# Reshaping a nanobody against a tick selenoprotein

Our target was putative selenoprotein W 2a from Amblyomma, possibly just one domain of it: MRLRPRFEDLKRRILAKVPHATVTGATGRTRSFEVEINGVAVYSKLKNDRFPNFEEVVTRVLEASEGKPVQPVTGTQ

Our starting binder was this 123-residue nanobody: QVKLEESGGGSVQAGGSLRLSCAASGHISSDYAIGWFRQVPGKEREGVARIRWDDDSTWYADSVRDRFTISQDNAKNTVYLQMNSLKLEDTAIYYCTLYRAGAVTILLDEAVWGQGTQVTVSS

Structure prediction before any mutation:
């Protein structure tokens, strides 16, 4: 499974809404798609066997950037 | 919870060297990295270098490759950034932070970044 195109897509969507976010993890070594916001785990592809809903991830990042508590991502795609 | 403290910043003339330290006060899990980031006022933070705790693999931004070296000392629970051949554009506040290397990590919180350590390069 190639994860880099999905990572770059998600990063692009996040930066479009939250341009000052730092998005990292593009090493090409992971075979999972685990998502953390400010160190808080919000999604696990290992547990769900599906990619997260990217729009929901962007929403959670935007909410966190506004000072709201970090919320989990429950939707898949 | 692991706490990180940056030190080693200061003023230096262009062409000089500095060594930054990032001391951790707790256990670091194997799938984590310590990364150095820097910020120039008015610009976003950018990644400089990182090292994975489990296998010592490194990454460097192109702008610092061959001038900066990241390393770790497991006995002291500390990561170092050796900065050689410093340039004016290396002037910034340098931060270290811990993040899961195998994850998509989004860093937004001011508390994640701490106070940082100032590096000033002058001609």
């Amino acid at each position: 499974m190639r994860l880099r195109p999905r990572f770059e897509d998600l990063k692009r969507r996040i930066l479009a809404k939250v341009p000052h976010a730092t998005v990292t993890g593009a090493t090409g070594r992971t075979r999972s798609f685990e998502v953390e916001i400010n160190g808080v785990a919000v999604y696990s592809k290992l547990k769900n066997d599906r990619f997260p809903n990217f729009e929901e991830v962007v929403t959670r990042v935007l909410e966190a950037s506004e000072g709201k508590p970090v919320q989990p991502v429950t939707g898949t795609q | 919870q692991v706490k990180l403290e940056e030190s080693g910043g200061g003023s230096v003339q262009a062409g000089g060297s500095l060594r930054l330290s990032c001391a951790a006060s707790g256990h670091i899990s194997s799938d984590y990295a310590i990364g150095w980031f820097r910020q120039v006022p008015g610009k976003e933070r950018e990644g400089v270098a990182r090292i994975r705790w489990d296998d010592d693999s490194t990454w460097y931004a192109d702008s610092v490759r061959d001038r900066f070296t990241i390393s770790q000392d497991n006995a002291k629970n500390t990561v170092y950034l050796q900065m050689n051949s410093l340039k004016l554009e290396d002037t910034a506040i340098y931060y270290c932070t811990l993040y899961r290397a195998g994850a998509v990590t989004i860093l937004l919180d001011e508390a994640v970044w701490g106070q940082g350590t100032q590096v000033t390069v002058s001609s």

Let's begin with the site. In the starting model, the binder's CDR3 loop ran between two target strands, making backbone hydrogen bonds to T22 and T24 on one side, and to E34, E36 and the loop residue N38 on the other. Binder residues V104, I106 and L108 reached a largely hydrophobic surface that included the target's helical residues F7, I14 and V61.

Every structure and binding change here was computed, with a model judging predicted interfaces, and none was measured. A script chose the substitutions, and each variant was built on and compared with the best design so far, which I'll call the reference. Numbering runs sequentially along each chain and follows no antibody scheme. Substituted residues always belong to the binder, and lie in CDR3 unless I say otherwise.

## 1. I106Y and D109Y

I106 rested against the target's I14, V23, I37 and V61, while the backbone of D109 hydrogen-bonded to target N38. Should the binder carry tyrosine at both positions, the prediction ran, its affinity would fall. The model could not place this variant reliably. Tyrosine may have been too bulky at 106, but the two effects could not be separated.

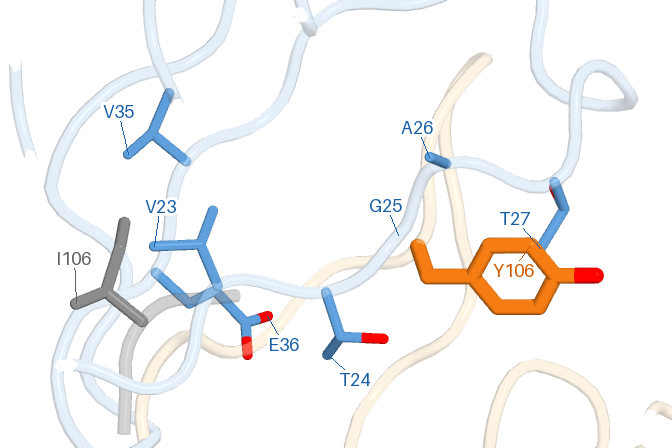
I106Y overlaid on the reference pose near target V23, T24, V35 and E36, with the old side chain gray, the new one orange and target residues blue. In every panel, a dashed line is a polar contact in that particular model; some don't hold up in repeat predictions, and the text doesn't count them.

## 2. S57Y and D109Y

S57, in CDR2, only grazed target R29, and D109 had its backbone bond to target N38. Set against the reference, the double tyrosine variant showed inferior predicted binding. No dependable structure emerged. D109Y had now appeared in two losses, which made it a suspect without proving anything.

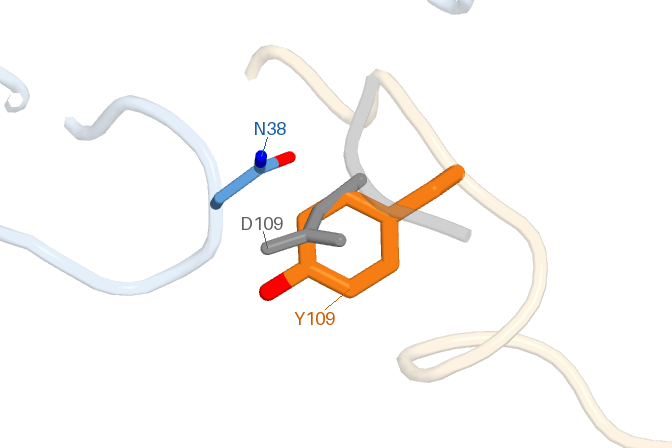
D109Y beside target N38.

## 3. R100E and L108G

R100 formed a salt bridge with target E36, and L108 lay against target A21, V61, A64 and S65. In the model, R100E with L108G seemed to diminish affinity. The binding geometry was uncertain, but either change could have hurt: one put a negative charge near a glutamate, and the other removed a hydrophobic side chain.

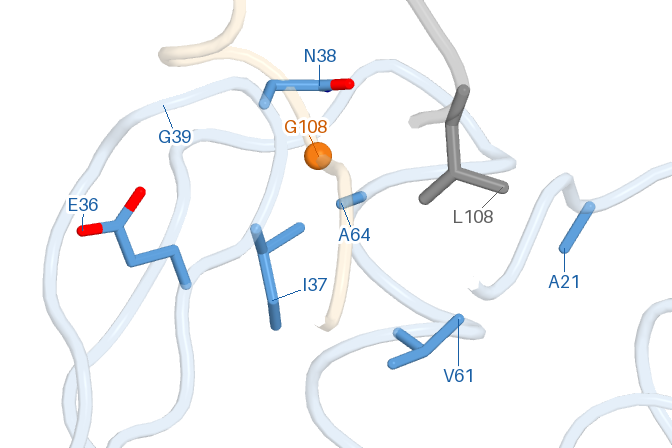
L108G overlaid on the reference pose, among target A21, I37, N38, V61 and A64.

## 4. L107H

L107 held target T22 through a hydrogen bond between backbones. According to the prediction, the L107H variant bound worse than the reference. It had no trustworthy placement, and since histidine offers the same backbone, the contacts did not explain the loss.

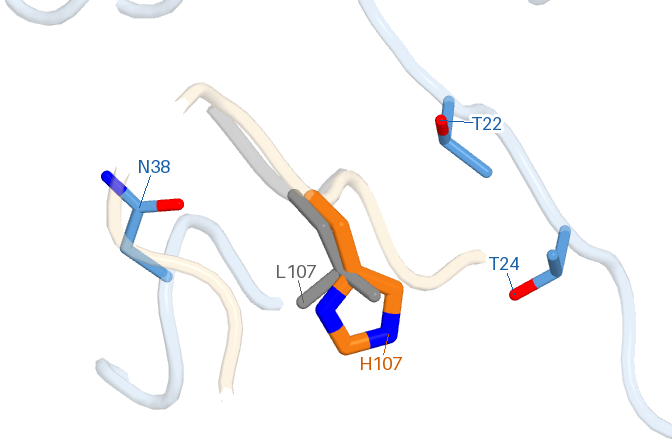
L107H with target T22, T24 and N38.

## 5. A103G and T105S

A103 touched target E34 and E36, and T105 paired with the backbone of target T24. Each substitution removed a methyl group. The computed verdict on this variant: a gain in affinity.

G103 now bonded to the backbone of target A26, and S105 kept the existing pairing. Elsewhere, binder Y32 gained a hydrogen bond to target E36, binder R52 gained one to the backbone of target T27, and binder R100 met target E34. Perhaps the slimmer loop settled more closely between the strands, though neither change could take the credit alone. Both were carried into the new reference.

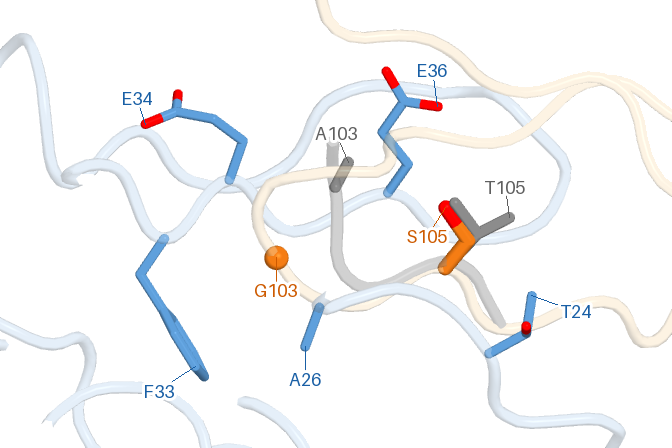
A103G and T105S with target T24, A26, F33, E34 and E36.

## 6. Y99Q and G102L

Y99 covered target T24 and G25, while the backbone of G102 bonded to target S32 and E34. With Y99Q and G102L in place, the binder was predicted to underperform the reference by a wide margin. The model settled on no clear arrangement. Leucine may have crowded a close backbone approach, and glutamine may have given up useful packing.

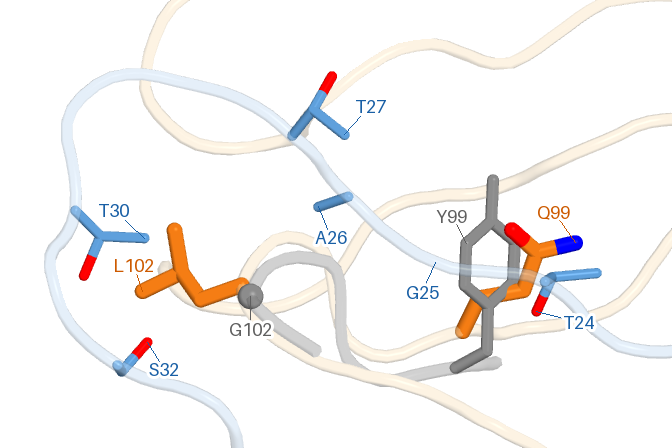
G102L and Y99Q near target T24 to T27, T30 and S32.

## 7. R100G and D109E

In this reference, R100 leaned on target E34, and D109 still bonded to target N38. Should the binder carry R100G and D109E, its affinity was expected to fall steeply. No new contacts could be trusted. Removing a positive charge beside the target's glutamates was a plausible cause, although the longer side chain at 109 may have contributed.

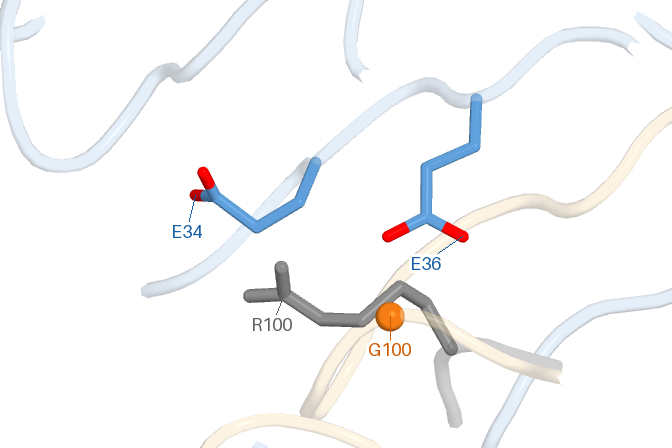
R100G with target E34 and E36.

## 8. I106Y

I106 contacted target I14 and V61, and its backbone paired with target E36 and N38. When the I106Y variant was set against the reference, its modelled binding proved far inferior. It could not be positioned with confidence, and this time a single substitution was responsible. The likely reading is that a large ring with a polar tip fitted poorly where isoleucine had nestled.

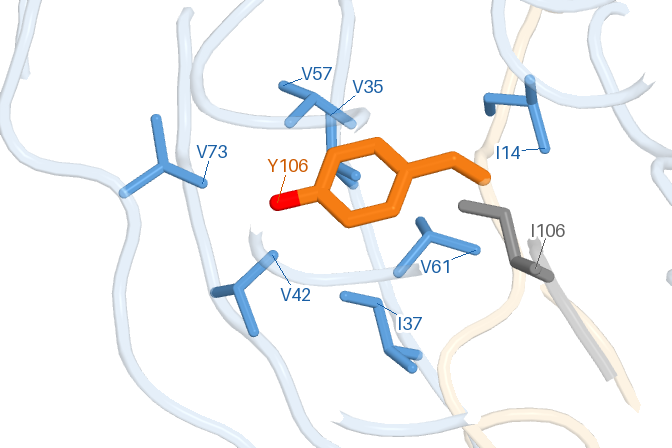
I106Y overlaid on the reference pose, among target I14, V35, I37 and V61.

## 9. L107H

L107 still paired with the backbone of target T22, now in a loop carrying G103 and S105. Here L107H seemed to diminish predicted affinity greatly. Again the complex was too uncertain to suggest a structural reason, and the reference stood.

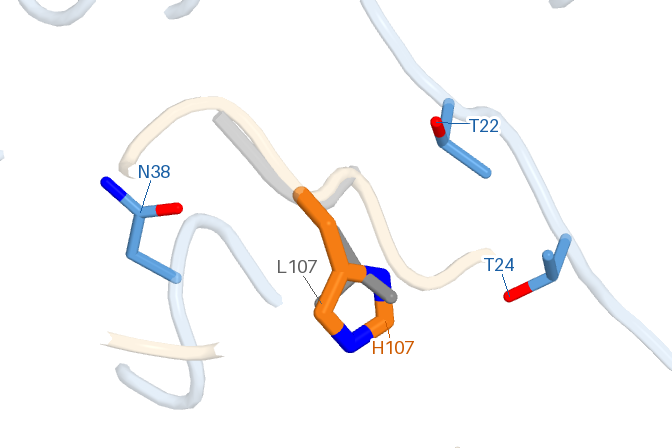
L107H near target T22, T24 and N38.

## 10. Y99L and L108I

Y99 lay over target T24 and G25, and L108 met target A21, V61, A64 and S65. According to the prediction, the variant with Y99L and L108I bound far better than the reference.

L99 stayed against target T24, while I108 touched target H20, V61 and S65 and kept its backbone bond to N38. Binder R100 gained a salt bridge with target E34, and binder R50 reached target A26 and the backbone of G25. In exchange, binder R52 lost its bond to target T27, and binder A101 its bonds to target A26 and T27. Reshaping these side chains may have let the whole interface sit more favorably, though their separate shares were unknown. This variant became the reference.

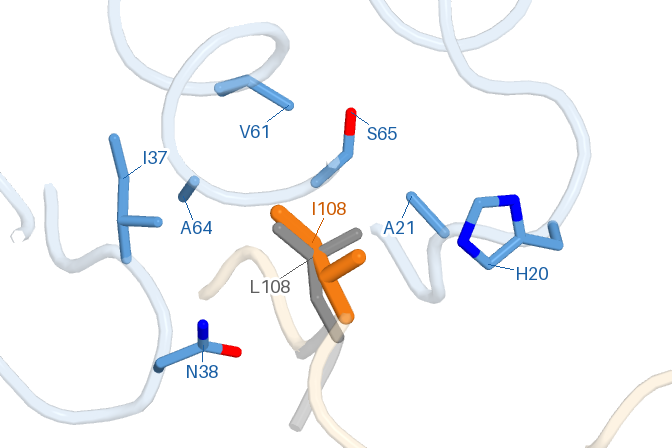
L108I among target H20, A21, N38, V61, A64 and S65.

## 11. S105A

S105 paired with the backbone of target T24, and alanine removed only its hydroxyl. The computed result for S105A: a loss in affinity. The backbone bond survived and binder E44 met target H20, but binder Y32 no longer rested on target E36. The hydroxyl may have helped organize this polar neighborhood, although no direct contact showed how.

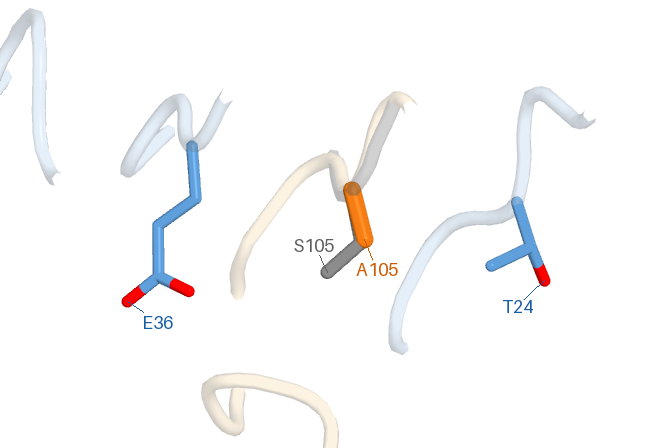
S105A with target T24 and E36.

## 12. L107H

L107 retained its backbone bond to target T22, in a binder now carrying L99 and I108. With L107H in place, the binder outperformed the reference in predicted binding, and so replaced it.

H107 made the same backbone bond, so the contacts left the gain unexplained. Notice that this very substitution had lost twice. Its value depended on the surrounding sequence, and perhaps the changes at 99 and 108 had seated the loop in a way that accommodated histidine.

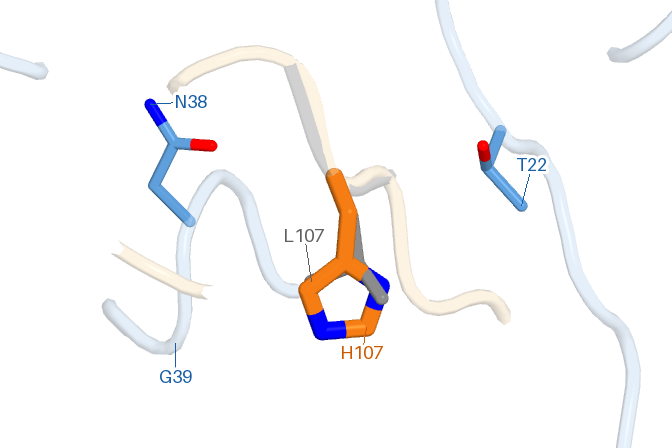
L107H with target T22, N38 and G39.

## 13. G102L

The backbone of G102 was hydrogen-bonded to target A26, T27, S32, F33 and E34. Should the binder carry G102L, the model said, its affinity would drop sharply. L102 touched target T30 and kept only the bond to S32, while binder R100 lost its salt bridge with target E34. Glycine probably allowed a close approach that leucine's side chain obstructed.

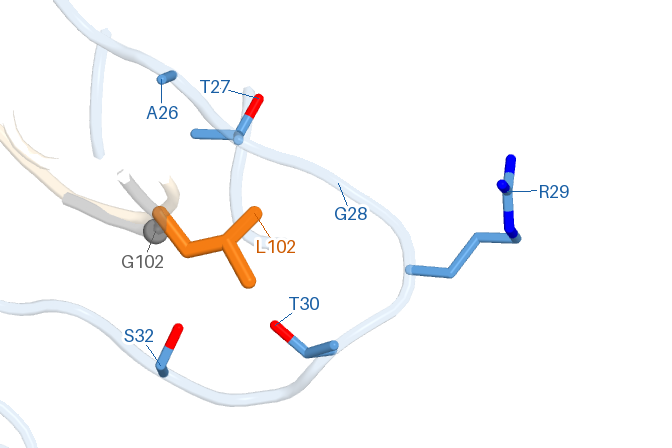
G102L beside target A26 to T30 and S32.

## 14. H107T and V112H

H107 paired with target T22, and V112 sat against target N38. Compared with the reference, the variant carrying H107T and V112H was computed to be the inferior binder. Yet T107 kept the backbone bond, H112 added a hydrogen bond to the backbone of target N38, and binder I108 reached target A64. These contacts did not account for the loss, a reminder that extra contacts need not help.

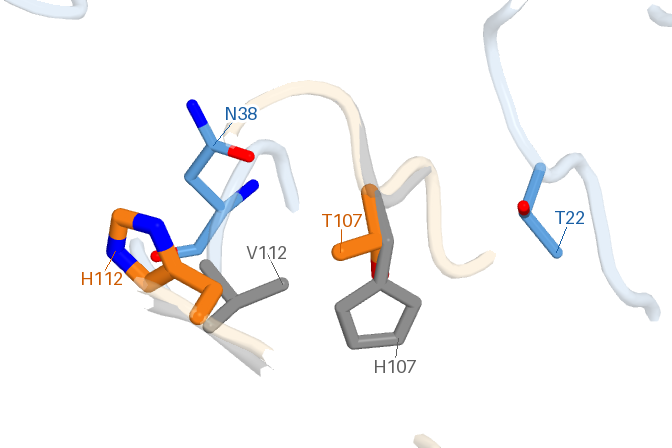
H107T and V112H with target T22 and N38.

## 15. L99H and S105D

L99 and S105 both met target T24, the first through packing and the second through its backbone. Together, L99H and S105D seemed to diminish modelled affinity severely. No reliable complex was found. Aspartate may have been repelled by nearby target E36, or histidine may have been a poor replacement for leucine's nonpolar surface.

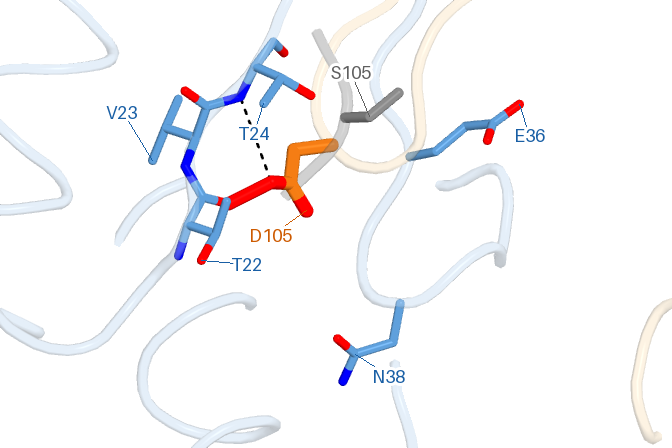
S105D with target T22, V23, T24, E36 and N38.

## 16. Y32W and G103Y

Y32, in CDR1, touched and hydrogen-bonded to target E36, while G103 bonded to the backbone of target A26. According to the prediction, the variant with Y32W and G103Y bound far worse than the reference.

W32 made no lasting contact, and Y103 lay on target E34 and E36 without the bond to A26. Binder F37, R50 and R100 also lost contacts. Added bulk may have displaced the loop, with the missing hydroxyl at 32 another possible cost.

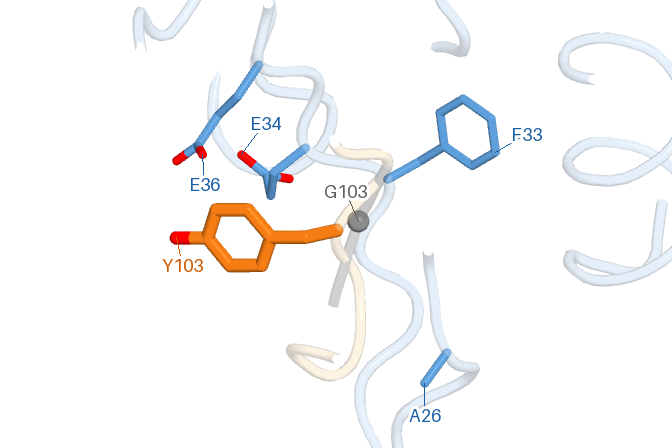
G103Y with target A26, F33, E34 and E36.

## 17. R52S and G102Y

R52, in CDR2, merely brushed target T27 and G28, whereas G102 held its web of backbone bonds. The prediction for R52S with G102Y: a large loss in affinity. S52 had no stable contact, and Y102 traded that web for packing and a hydrogen bond with target R29. Given what G102L had done alone, losing glycine was the likelier cause.

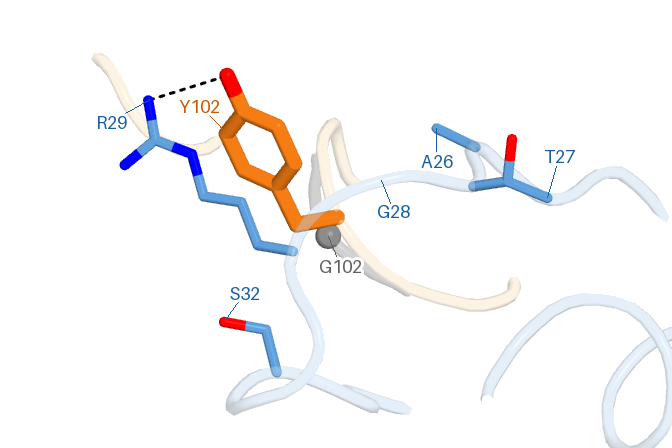
G102Y beside target A26 to R29 and S32.

## 18. G103A and S105T

G103 and S105 bonded to the backbones of target A26 and T24, respectively. With the starting alanine and threonine back in place, the binder fell far short of the reference in computed affinity.

Both backbone bonds remained, but binder Y32 lost target E36, and binder R100 stopped packing against target E34. Binder D54 gained a salt bridge with target R29, which also came near the like charge of binder R52. As variant 5 had suggested, small residues here probably let their neighbors reach the glutamates.

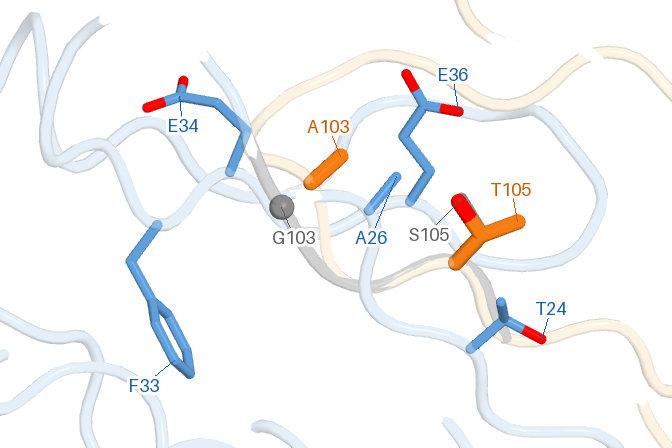
G103A and S105T with target T24, A26, F33, E34 and E36.

## 19. I106R

I106 was tucked among target I14, V23, I37 and V61. Should the binder carry I106R, its affinity was predicted to fall a long way. The model offered no credible placement. As with tyrosine, a larger and more polar side chain probably did not suit this pocket, and burying a charge would add to the cost.

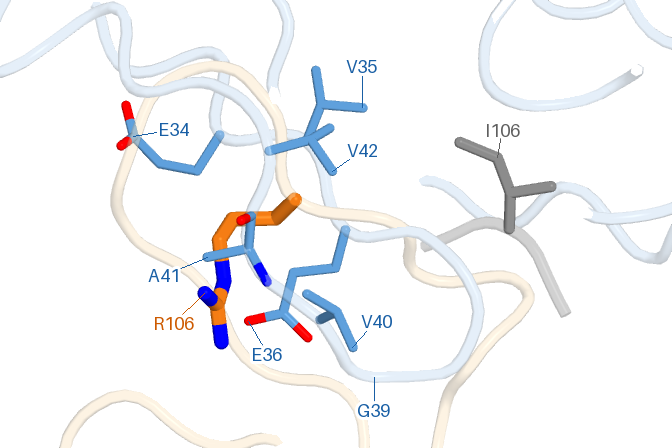
I106R overlaid on the reference pose, near target E34 to E36 and G39 to V42.

## What this target wants from a binder

The best design was variant 12, carrying Y99L, A103G, T105S, L107H and L108I. Its interface was modelled with confidence, and its predicted binding was far better than that of the starting nanobody.

Here is its sequence: QVKLEESGGGSVQAGGSLRLSCAASGHISSDYAIGWFRQVPGKEREGVARIRWDDDSTWYADSVRDRFTISQDNAKNTVYLQMNSLKLEDTAIYYCTLLRAGGVSIHIDEAVWGQGTQVTVSS

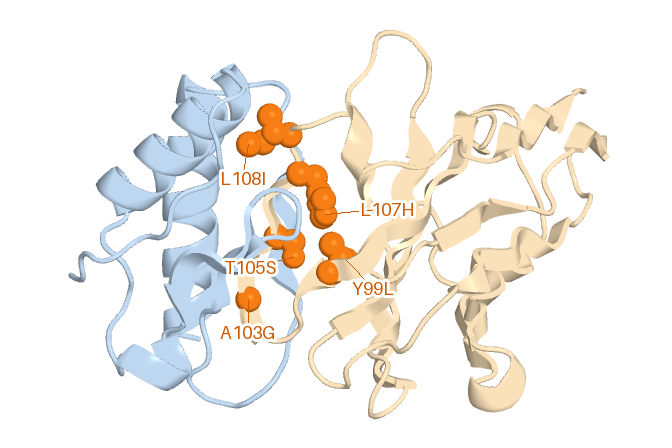
The whole final complex, with the target pale blue, the binder pale orange and the side chains that differ from the start as orange spheres.

So what should you take away? The predictions favored a CDR3 that paired its backbone with the target strands on both sides, anchored by hydrophobic side chains. Binder V104, which was never varied, met target F7 and F33, while I106 filled the neighboring pocket. Leucine at 99 and isoleucine at 108 were favored as a pair.

Between those anchors, the predictions favored small residues: glycine at 102, and glycine at 103 together with serine at 105. Binder Y32 and R100 supplied a hydrogen bond donor and a positive charge for target E36 and E34, though neither was changed alone. Histidine at 107 helped only once L99 and I108 were present, so a rejected substitution can deserve another try after its surroundings change.

The clearest things to avoid were bulk at 102 and a large polar or charged residue at 106. Bulk at 103 and acidic residues at 100 or 105 also fared poorly in the predictions, though each was seen only alongside another substitution.